The site on this glyoxalase/bleomycin resistance protein/dioxygenase, from the Terrabacteria group, posed a problem of mixed chemistry. Its aromatic and aliphatic side chains lay among acids, amides and histidines, so a binder had to cover greasy surface without stranding the polar groups beside it.

Target sequence: MTDSPAPGLHLQPMVHVQQMEPAVAFYEALGATVLHGSRDGDFVMLRIGDSQLGLLAHPPNPEQNEGTVELNFDTADDLAAVQTRLAAAGVTIVAPANDTGFGQQLQVATPDGLLVKINRLEPDRYR

Starting binder, a 74-residue minibinder: MSSEEVEELREVIRELLERIVKNGNDIDEEDARLFSKLLKYAVRHGFVSVFQEVLSEFKNSRLYWIFWNLYLAL

This is the structural model for those sequences.
């Protein structure tokens, strides 16, 4: 692990769409480019600015706590530390930082009740 | 790769994803390595679309996030 990766949370939302082709075209008009996936497939990853935006061509799954817009962040930061800082700032913790075998996830809520998922990448696990 | 071999790959991927979902979107380290090996194999041989087709059966954004992060690590 490097000693000082750039700290902070980076946007990586996922948006559930009804039809992939029109959705991709819309985001391309906003300046996005396709990083991965077929324009008529079930999953497309886009780049817009310095951020990534995932598109999923199926309904959100409430059993997985998915909304139509999943306001996701990714981070290299340790999520136990992030959770402590956010809790001290009064942020509602919906699901505490949890190691999922592929990395950590922390779920928090905005004051308006929007679920926010924060994921930690753990590339060393895949060597 | 023959169509029979593609179907075998599809089934191996499906069984792995079923274990992940059954275990609350969690897996042990051995299955995490298997996921990575299967993805590396699919990328090397041009079968990433097969992986995505099987992913689409699960309607689970967490599995796509795992896939994307493993893909980035290749």
């Amino acid at each position: 692990m490097t000693d000082s990766p750039a700290p902070g949370l980076h946007l990586q939302p996922m948006v559930h769409v009804q039809q992939m082709e029109p959705a991709v075209a819309f985001y391309e008009a906003l300046g996005a480019t396709v990083l991965h996936g077929s324009r008529d497939g079930d999953f497309v990853m886009l780049r817009i600015g310095d951020s990534q935006l995932g598109l999923l061509a199926h309904p959100p799954n409430p059993e997985q706590n998915e909304g139509t817009v999943e306001l996701n962040f990714d981070t290299a930061d340790d999520l136990a530390a992030v959770q402590t800082r956010l809790a001290a700032a009064g942020v509602t913790i919906v699901a505490p930082a949890n190691d999922t075998g592929f990395g950590q996830q922390l779920q928090v809520a905005t004051p308006d009740g929007l679920l926010v998922k924060i994921n930690r990448l753990e590339p060393d696990r895949y060597r | 790769m023959s169509s029979e071999e593609v179907e075998e790959l599809r089934e191996v991927i499906r069984e792995l994803l079923e274990r992940i979902v059954k275990n609350g979107n969690d897996i042990d380290e051995e299955d995490a390595r298997l996921f990575s090996k299967l993805l590396k194999y699919a990328v090397r041989h041009g079968f990433v679309s097969v992986f995505q087709e099987v992913l689409s059966e699960f309607k689970n954004s967490r599995l796509y996030w795992i896939f994307w992060n493993l893909y980035l690590a290749l």

All structures and outcomes were inferred by computational prediction, and none was measured. Each design mutated the incumbent, the best binder up to that point. The starting binder laid its fourth helix across the target's strands, while residues from its first, second and fourth helices gathered around target F102.

With I27A and R62Q, predicted affinity for the target was maintained. In the binder's first loop, alanine kept isoleucine's contact with target F102 and added a backbone hydrogen bond to target G101. In helix 4, glutamine lost arginine's hydrogen bond to target N119 and only grazed that area. The changes may have offset each other, and the starting binder remained the incumbent.

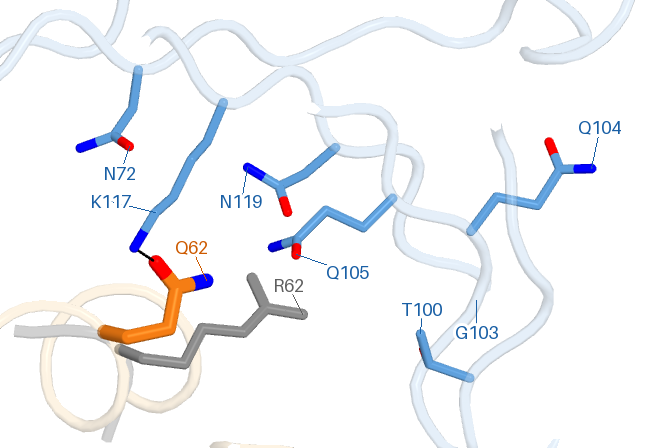
R62Q near target Q105, K117 and N119, with the old side chain gray, the new one orange and target residues blue. Throughout, dashed lines are the polar contacts of just the one model drawn; a bond that most other predictions lack is treated as absent in the text.

Where D26N and L70Y were made, modelled affinity slipped. The binder's loop aspartate had touched target T100 and hydrogen-bonded to the backbone of G101, while its helix 4 leucine lay against target F102 and Y126. The variant could not be placed reliably, so crowding of those rings by tyrosine was only a possibility.

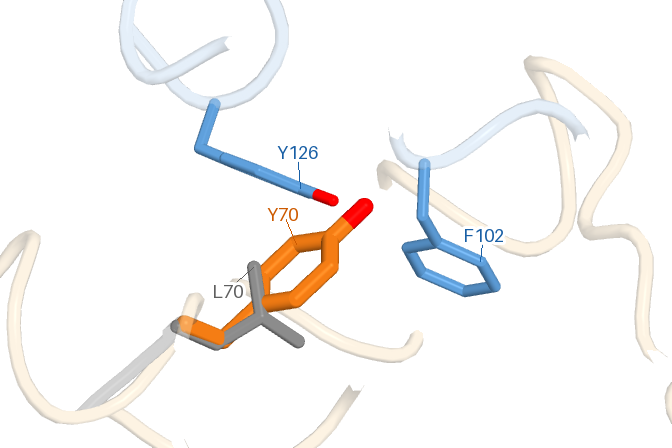
L70Y beside target F102 and Y126, with the variant laid onto the earlier design's pose.

W65I with L70Y gave a far worse predicted binder. The helix 4 tryptophan had hydrogen-bonded to target Q12 and covered M14, N119 and L121. Isoleucine offers neither a broad ring nor a side-chain donor, which may have compounded any cost of L70Y, but no dependable pose emerged to show it.

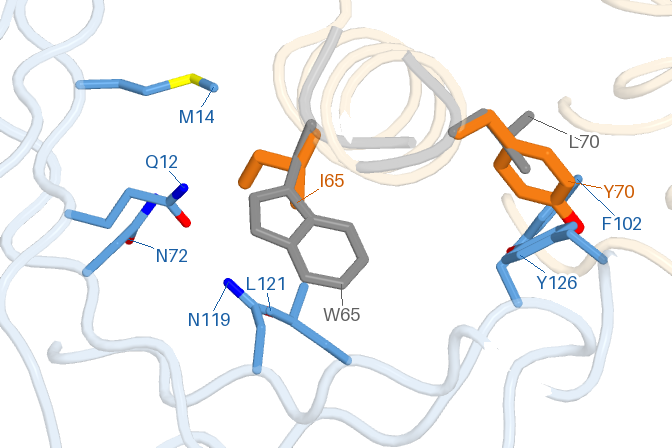
W65I and L70Y laid onto the earlier design's pose, among target Q12, M14, F102, N119, L121 and Y126.

D26N together with R62K disfavored binding in the model. Asparagine lost the hydrogen bond to target G101 and scarcely reached T100. Lysine kept arginine's charge but not its bond to target N119. Neither seemed to offer anything in exchange, though their costs could not be separated.

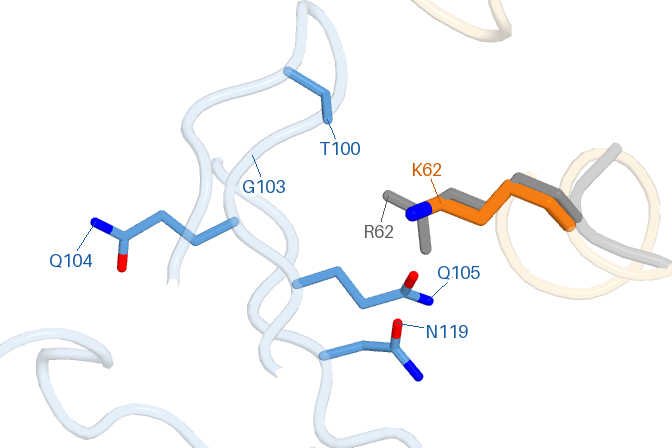
R62K near target T100, Q105 and N119.

Carrying S61E and F67L, the design was predicted to bind much more weakly than the incumbent. Binder S61, at the start of helix 4, had hydrogen-bonded to target E66 and E70, and binder F67 had rested against target F43. The new pose was uncertain, but a glutamate beside those acids would probably be repelled, and leucine removed an aromatic contact as well.

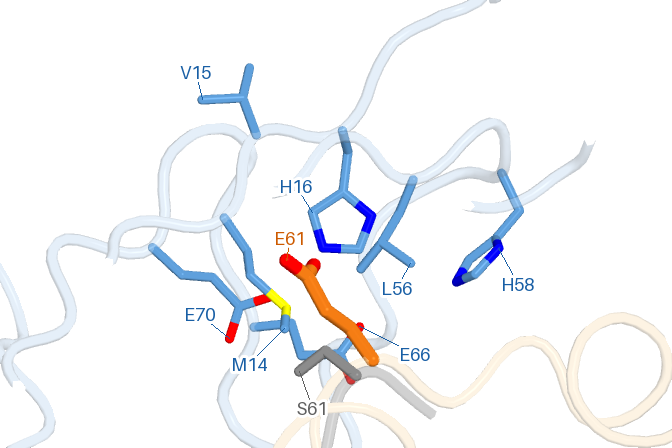
S61E near target H58, E66 and E70, with the variant laid onto the earlier design's pose.

The computed affinity of the W68H and L72S variant decreased. In helix 4, tryptophan had spanned target L35, H36, F43 and M45 and hydrogen-bonded to target Q52, which the leucine only brushed. A smaller, more polar histidine plausibly covered this largely hydrophobic patch less well, although the model settled on no clear arrangement.

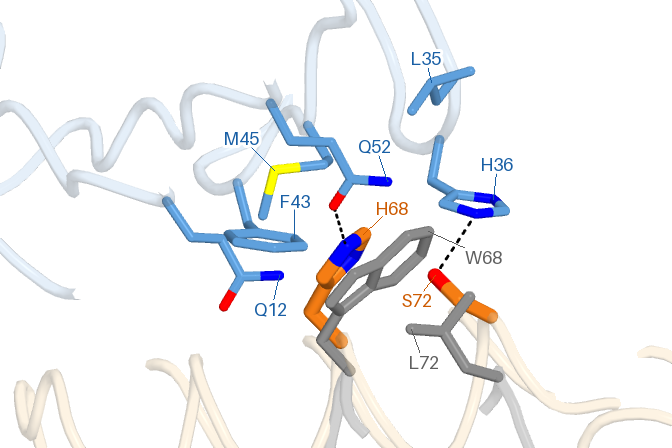
W68H and L72S with target L35, H36, F43, M45 and Q52.

Where F47A and W65Y were made, predicted affinity was preserved. Position 47, in helix 3, had no consistent target contact either way. Tyrosine retained tryptophan's hydrogen bond to target Q12, added one to N119 and still covered M14 and L121. Read alongside the W65I design, this suggested a need for a ring bearing a polar group. The incumbent stayed unchanged.

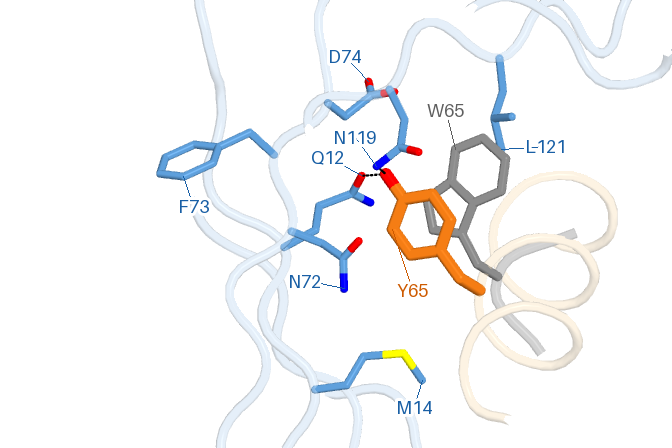
W65Y among target Q12, M14, N72, N119 and L121.

R33E with I66R made a worse binder by prediction. Reversing the charge in helix 2 should have relieved repulsion from target R127, but the helix 4 mutation put a charge where isoleucine had met target F102. That mismatch was a plausible cause, though the pose was too uncertain to confirm it.

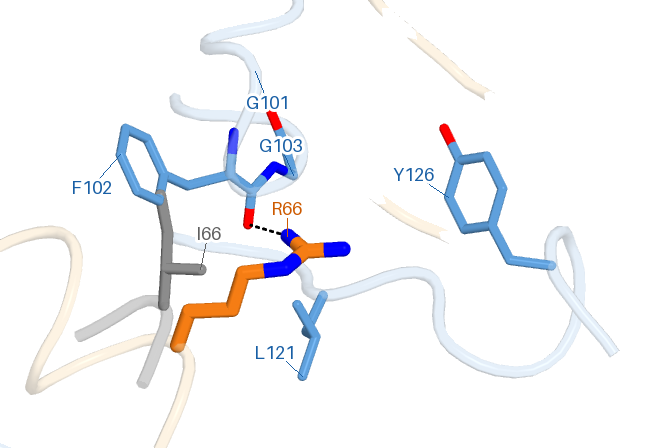
I66R near target F102, L121 and Y126.

N69V and L70M, both in helix 4, had a neutral influence on modelled binding. Valine kept asparagine's contact with target L121 and extended it to P123, whereas methionine gave up leucine's hold on target F102 and Y126. Binder A32 and F35 also left F102, while binder R62 gained a hydrogen bond to the backbone of target G103. Gains and losses apparently balanced, and neither mutation was kept.

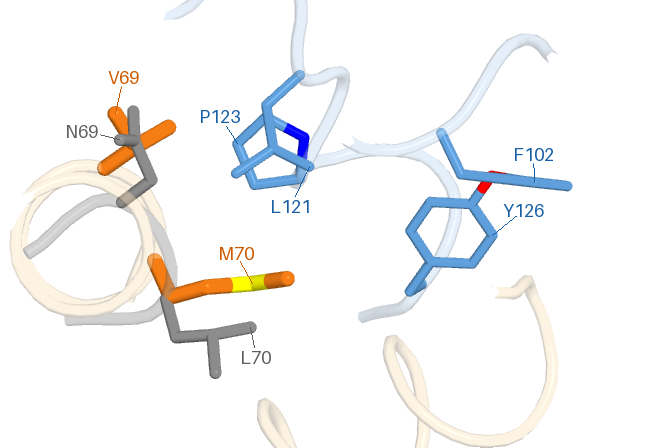
N69V and L70M with target F102, L121, P123 and Y126.

Carrying D26T and I27A, the design was probably a stronger binder than the incumbent, according to the model. Threonine kept the contact with target T100 but dropped aspartate's bond to G101. Alanine still touched target F102 and now made a backbone-to-backbone hydrogen bond with T100. Elsewhere, binder K59 gained a salt bridge to target D42, while binder F67 left target F43. Compact side chains may have let the two loops meet more closely. I27A had earlier belonged to a neutral pair, but neither mutation was tested alone. This design became the incumbent.

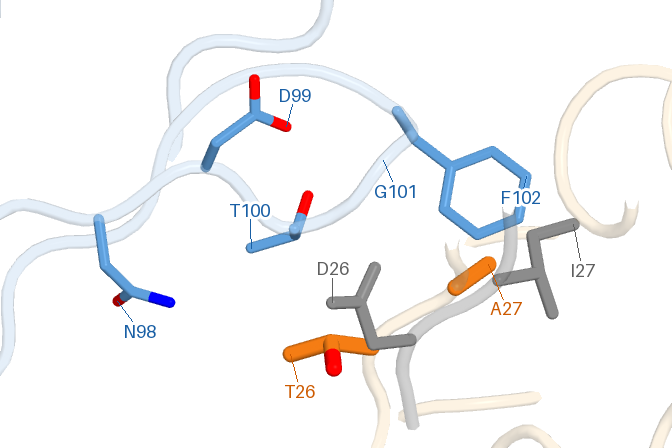
D26T and I27A beside target T100, G101 and F102.

With A32L and F67N, predicted affinity decreased sharply. The helix 2 alanine had been tucked against target G101, F102 and Y126, where leucine may have been too large. Binder F67 had only skimmed target H36 in the incumbent, but asparagine would still have removed a nonpolar ring from helix 4. No reliable pose was available to distinguish these explanations.

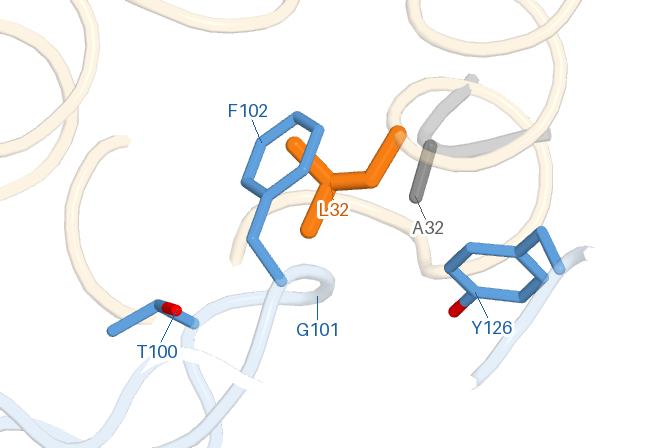
A32L near target G101, F102 and Y126, with the variant laid onto the earlier design's pose.

Where I20L and S61G were made, computed affinity fell steeply. Leucine in helix 1 touched target F102 just as isoleucine had. Glycine, however, lost serine's hydrogen bonds to target E66 and E70, and the adjoining binder loop lost its bond to target N61 and its contact with Q64. The contacts pointed toward the missing hydroxyl, and perhaps a floppier backbone, as the likelier cause.

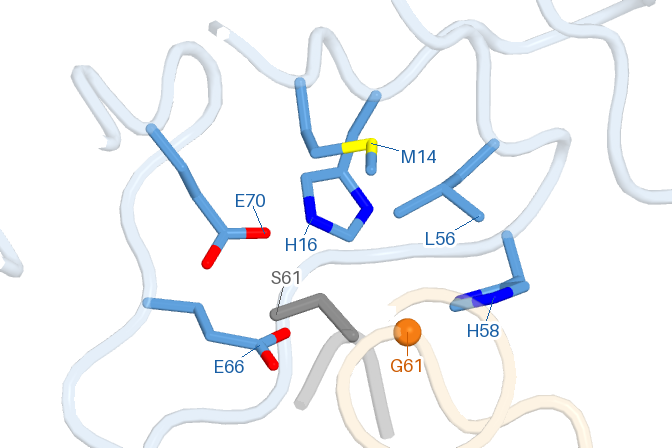
S61G near target L56, H58, E66 and E70.

S56D with I66V brought essentially no change in predicted binding. Aspartate in helix 3 pressed a like charge against target D42, which serine had hardly reached, while valine preserved isoleucine's contact with target F102. A new hydrogen bond from binder R62 to target T100 may have helped offset the repulsion. The pair was not carried forward.

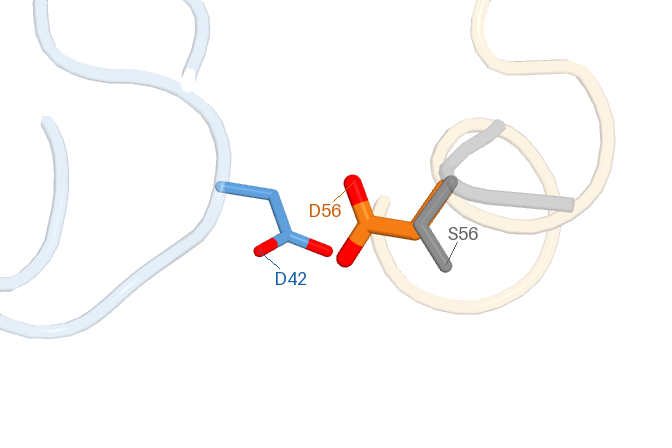
S56D beside target D42.

R62Q and L72Q, both in helix 4, favored binding in the model. Glutamine 62 exchanged arginine's hydrogen bond to target N119 for one to Q105. Glutamine 72 traded leucine's contact with target M45 for a hydrogen bond to target Q52, and binder Y64 gained a bond to target D42. Amides can both donate and accept, which probably suited these amide partners. R62Q had also appeared in a neutral pair, so the credit could not be divided. Both mutations entered the incumbent.

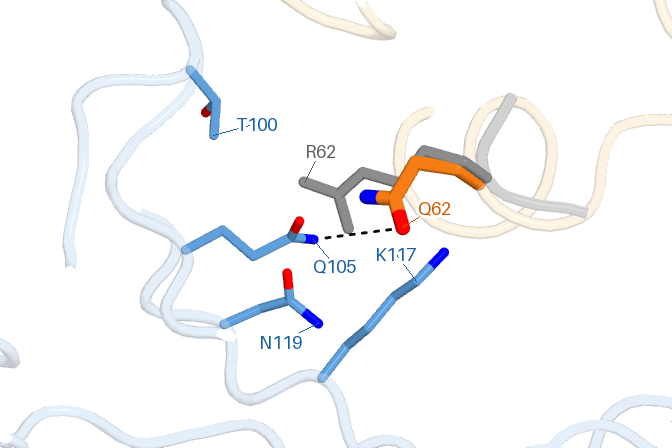
R62Q near target Q105, K117 and N119.

Carrying K40Q and I66P, the design was expected to bind more weakly than the incumbent. The shorter glutamine in helix 2 lost lysine's hydrogen bond to the backbone of target Y126. Proline still touched target F102, but it lacks a backbone NH and may have strained helix 4, where binder Y64 and N69 lost their bonds to target D42 and Q12, respectively.

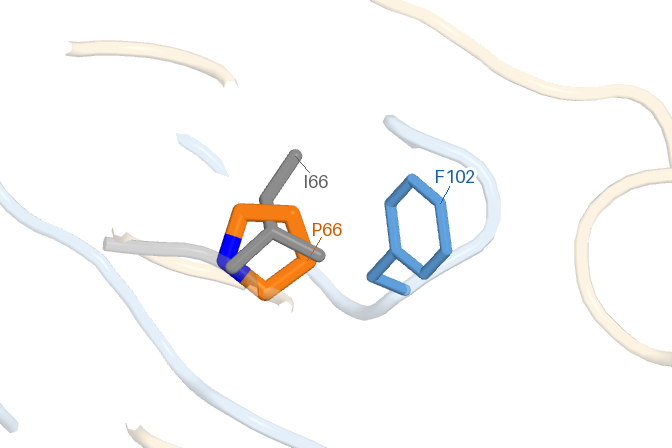
I66P beside target F102.

The modelled affinity of the A27K and Y71R variant decreased greatly. Lysine kept the loop's backbone bond to target T100 but lost alanine's contact with F102. In helix 4, arginine replaced tyrosine's packing against target H36 with a hydrogen bond. Both put flexible, charged groups where uncharged side chains had met rings, probably a poor exchange. Binder N25 and K59 also lost their bonds to target Q64 and N61, respectively.

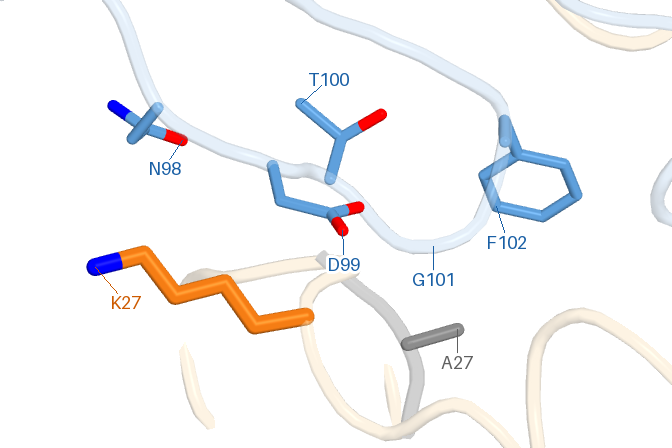
A27K beside target T100, G101 and F102.

Where A27H and K59S were made, predicted affinity dropped a long way. Histidine lost both the backbone bond to target T100 and the contact with F102. In the loop before helix 4, serine kept the backbone bond to target N61 but forfeited lysine's salt bridge to D42 and its contact with H58. Either loss could have mattered, since histidine seemed to fit the loop poorly and serine offered neither reach nor charge.

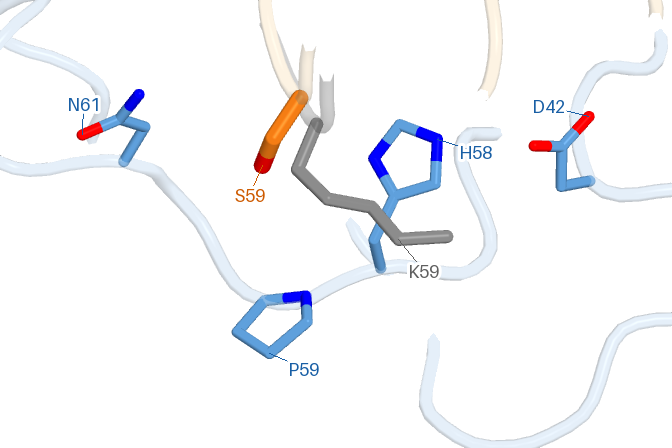
K59S near target D42, H58 and N61.

S36V with Q52E gave a better predicted binder. Valine in helix 2 gave up serine's hydrogen bond to the backbone of target Y126 but stayed against that residue. Glutamate in helix 3 touched and hydrogen-bonded to target H36, as glutamine had. No contact was added to explain the gain, though valine may suit a tyrosine ring better, and a carboxylate is a stronger acceptor for histidine. This design became the incumbent.

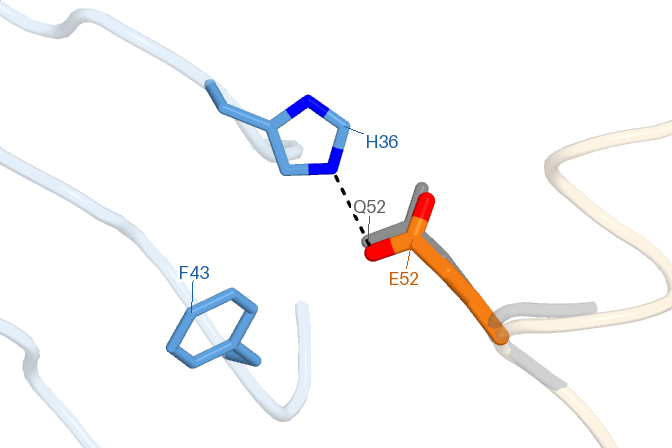
Q52E near target H36 and F43.

R33E together with F67I disfavored binding by computation. Glutamate touched target Y126 as arginine had, whereas isoleucine lost the contacts that phenylalanine made with target H36 and F43 in this incumbent. Binder S56, K59 and Y64 also lost their interactions with target D42. The missing ring may have loosened that side of the interface, although R33E had been in an unfavorable pair before and could not be cleared.

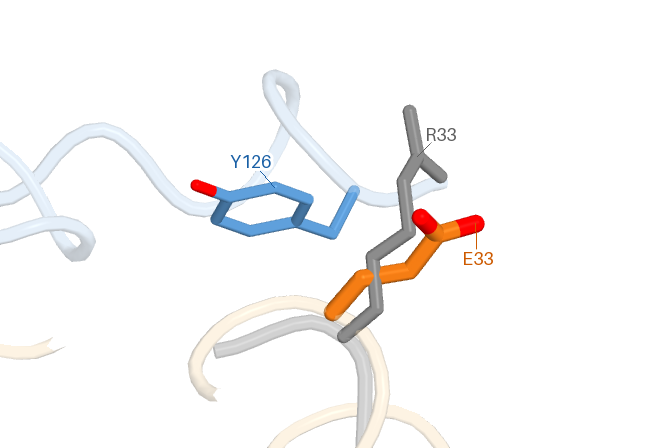
R33E beside target Y126.

The best design overall carried D26T, I27A, S36V, Q52E, R62Q and L72Q. It was predicted to bind far better than the starting binder, with a confidently modelled interface.

Final binder: MSSEEVEELREVIRELLERIVKNGNTADEEDARLFVKLLKYAVRHGFVSVFEEVLSEFKNSQLYWIFWNLYQAL

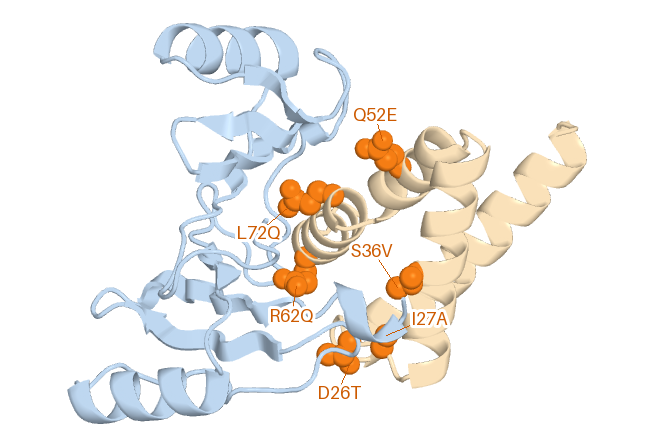
The whole final complex, with the target pale blue, the binder pale orange and side chains that differ from the start as orange spheres.

Although mutations always came in pairs, the predictions favored a recognizable arrangement. Helix 4 carried much of the interface with aromatic side chains: binder Y64, F67, W68 and Y71 over the target patch around H36 and F43, and tryptophan or tyrosine at 65 near target Q12 and N119. Target F102 was best surrounded by nonpolar binder residues at 20, 35, 66 and 70, with small alanines at 27 and 32. Threonine at 26 met target T100, and valine at 36 met target Y126.

Among polar contacts, the predictions favored binder S61 against target E66 and E70, binder K59 against target D42, and glutamate at 52 against target H36. Glutamines at 62 and 72 suited target Q105 and Q52, respectively. The changes to avoid, each judged as part of a pair, were shrinking or removing the helix 4 rings, placing glutamate or glycine at 61, shortening K59, and introducing asparagine at 26, lysine or histidine at 27, leucine at 32, glutamate at 33, arginine or proline at 66, or tyrosine at 70.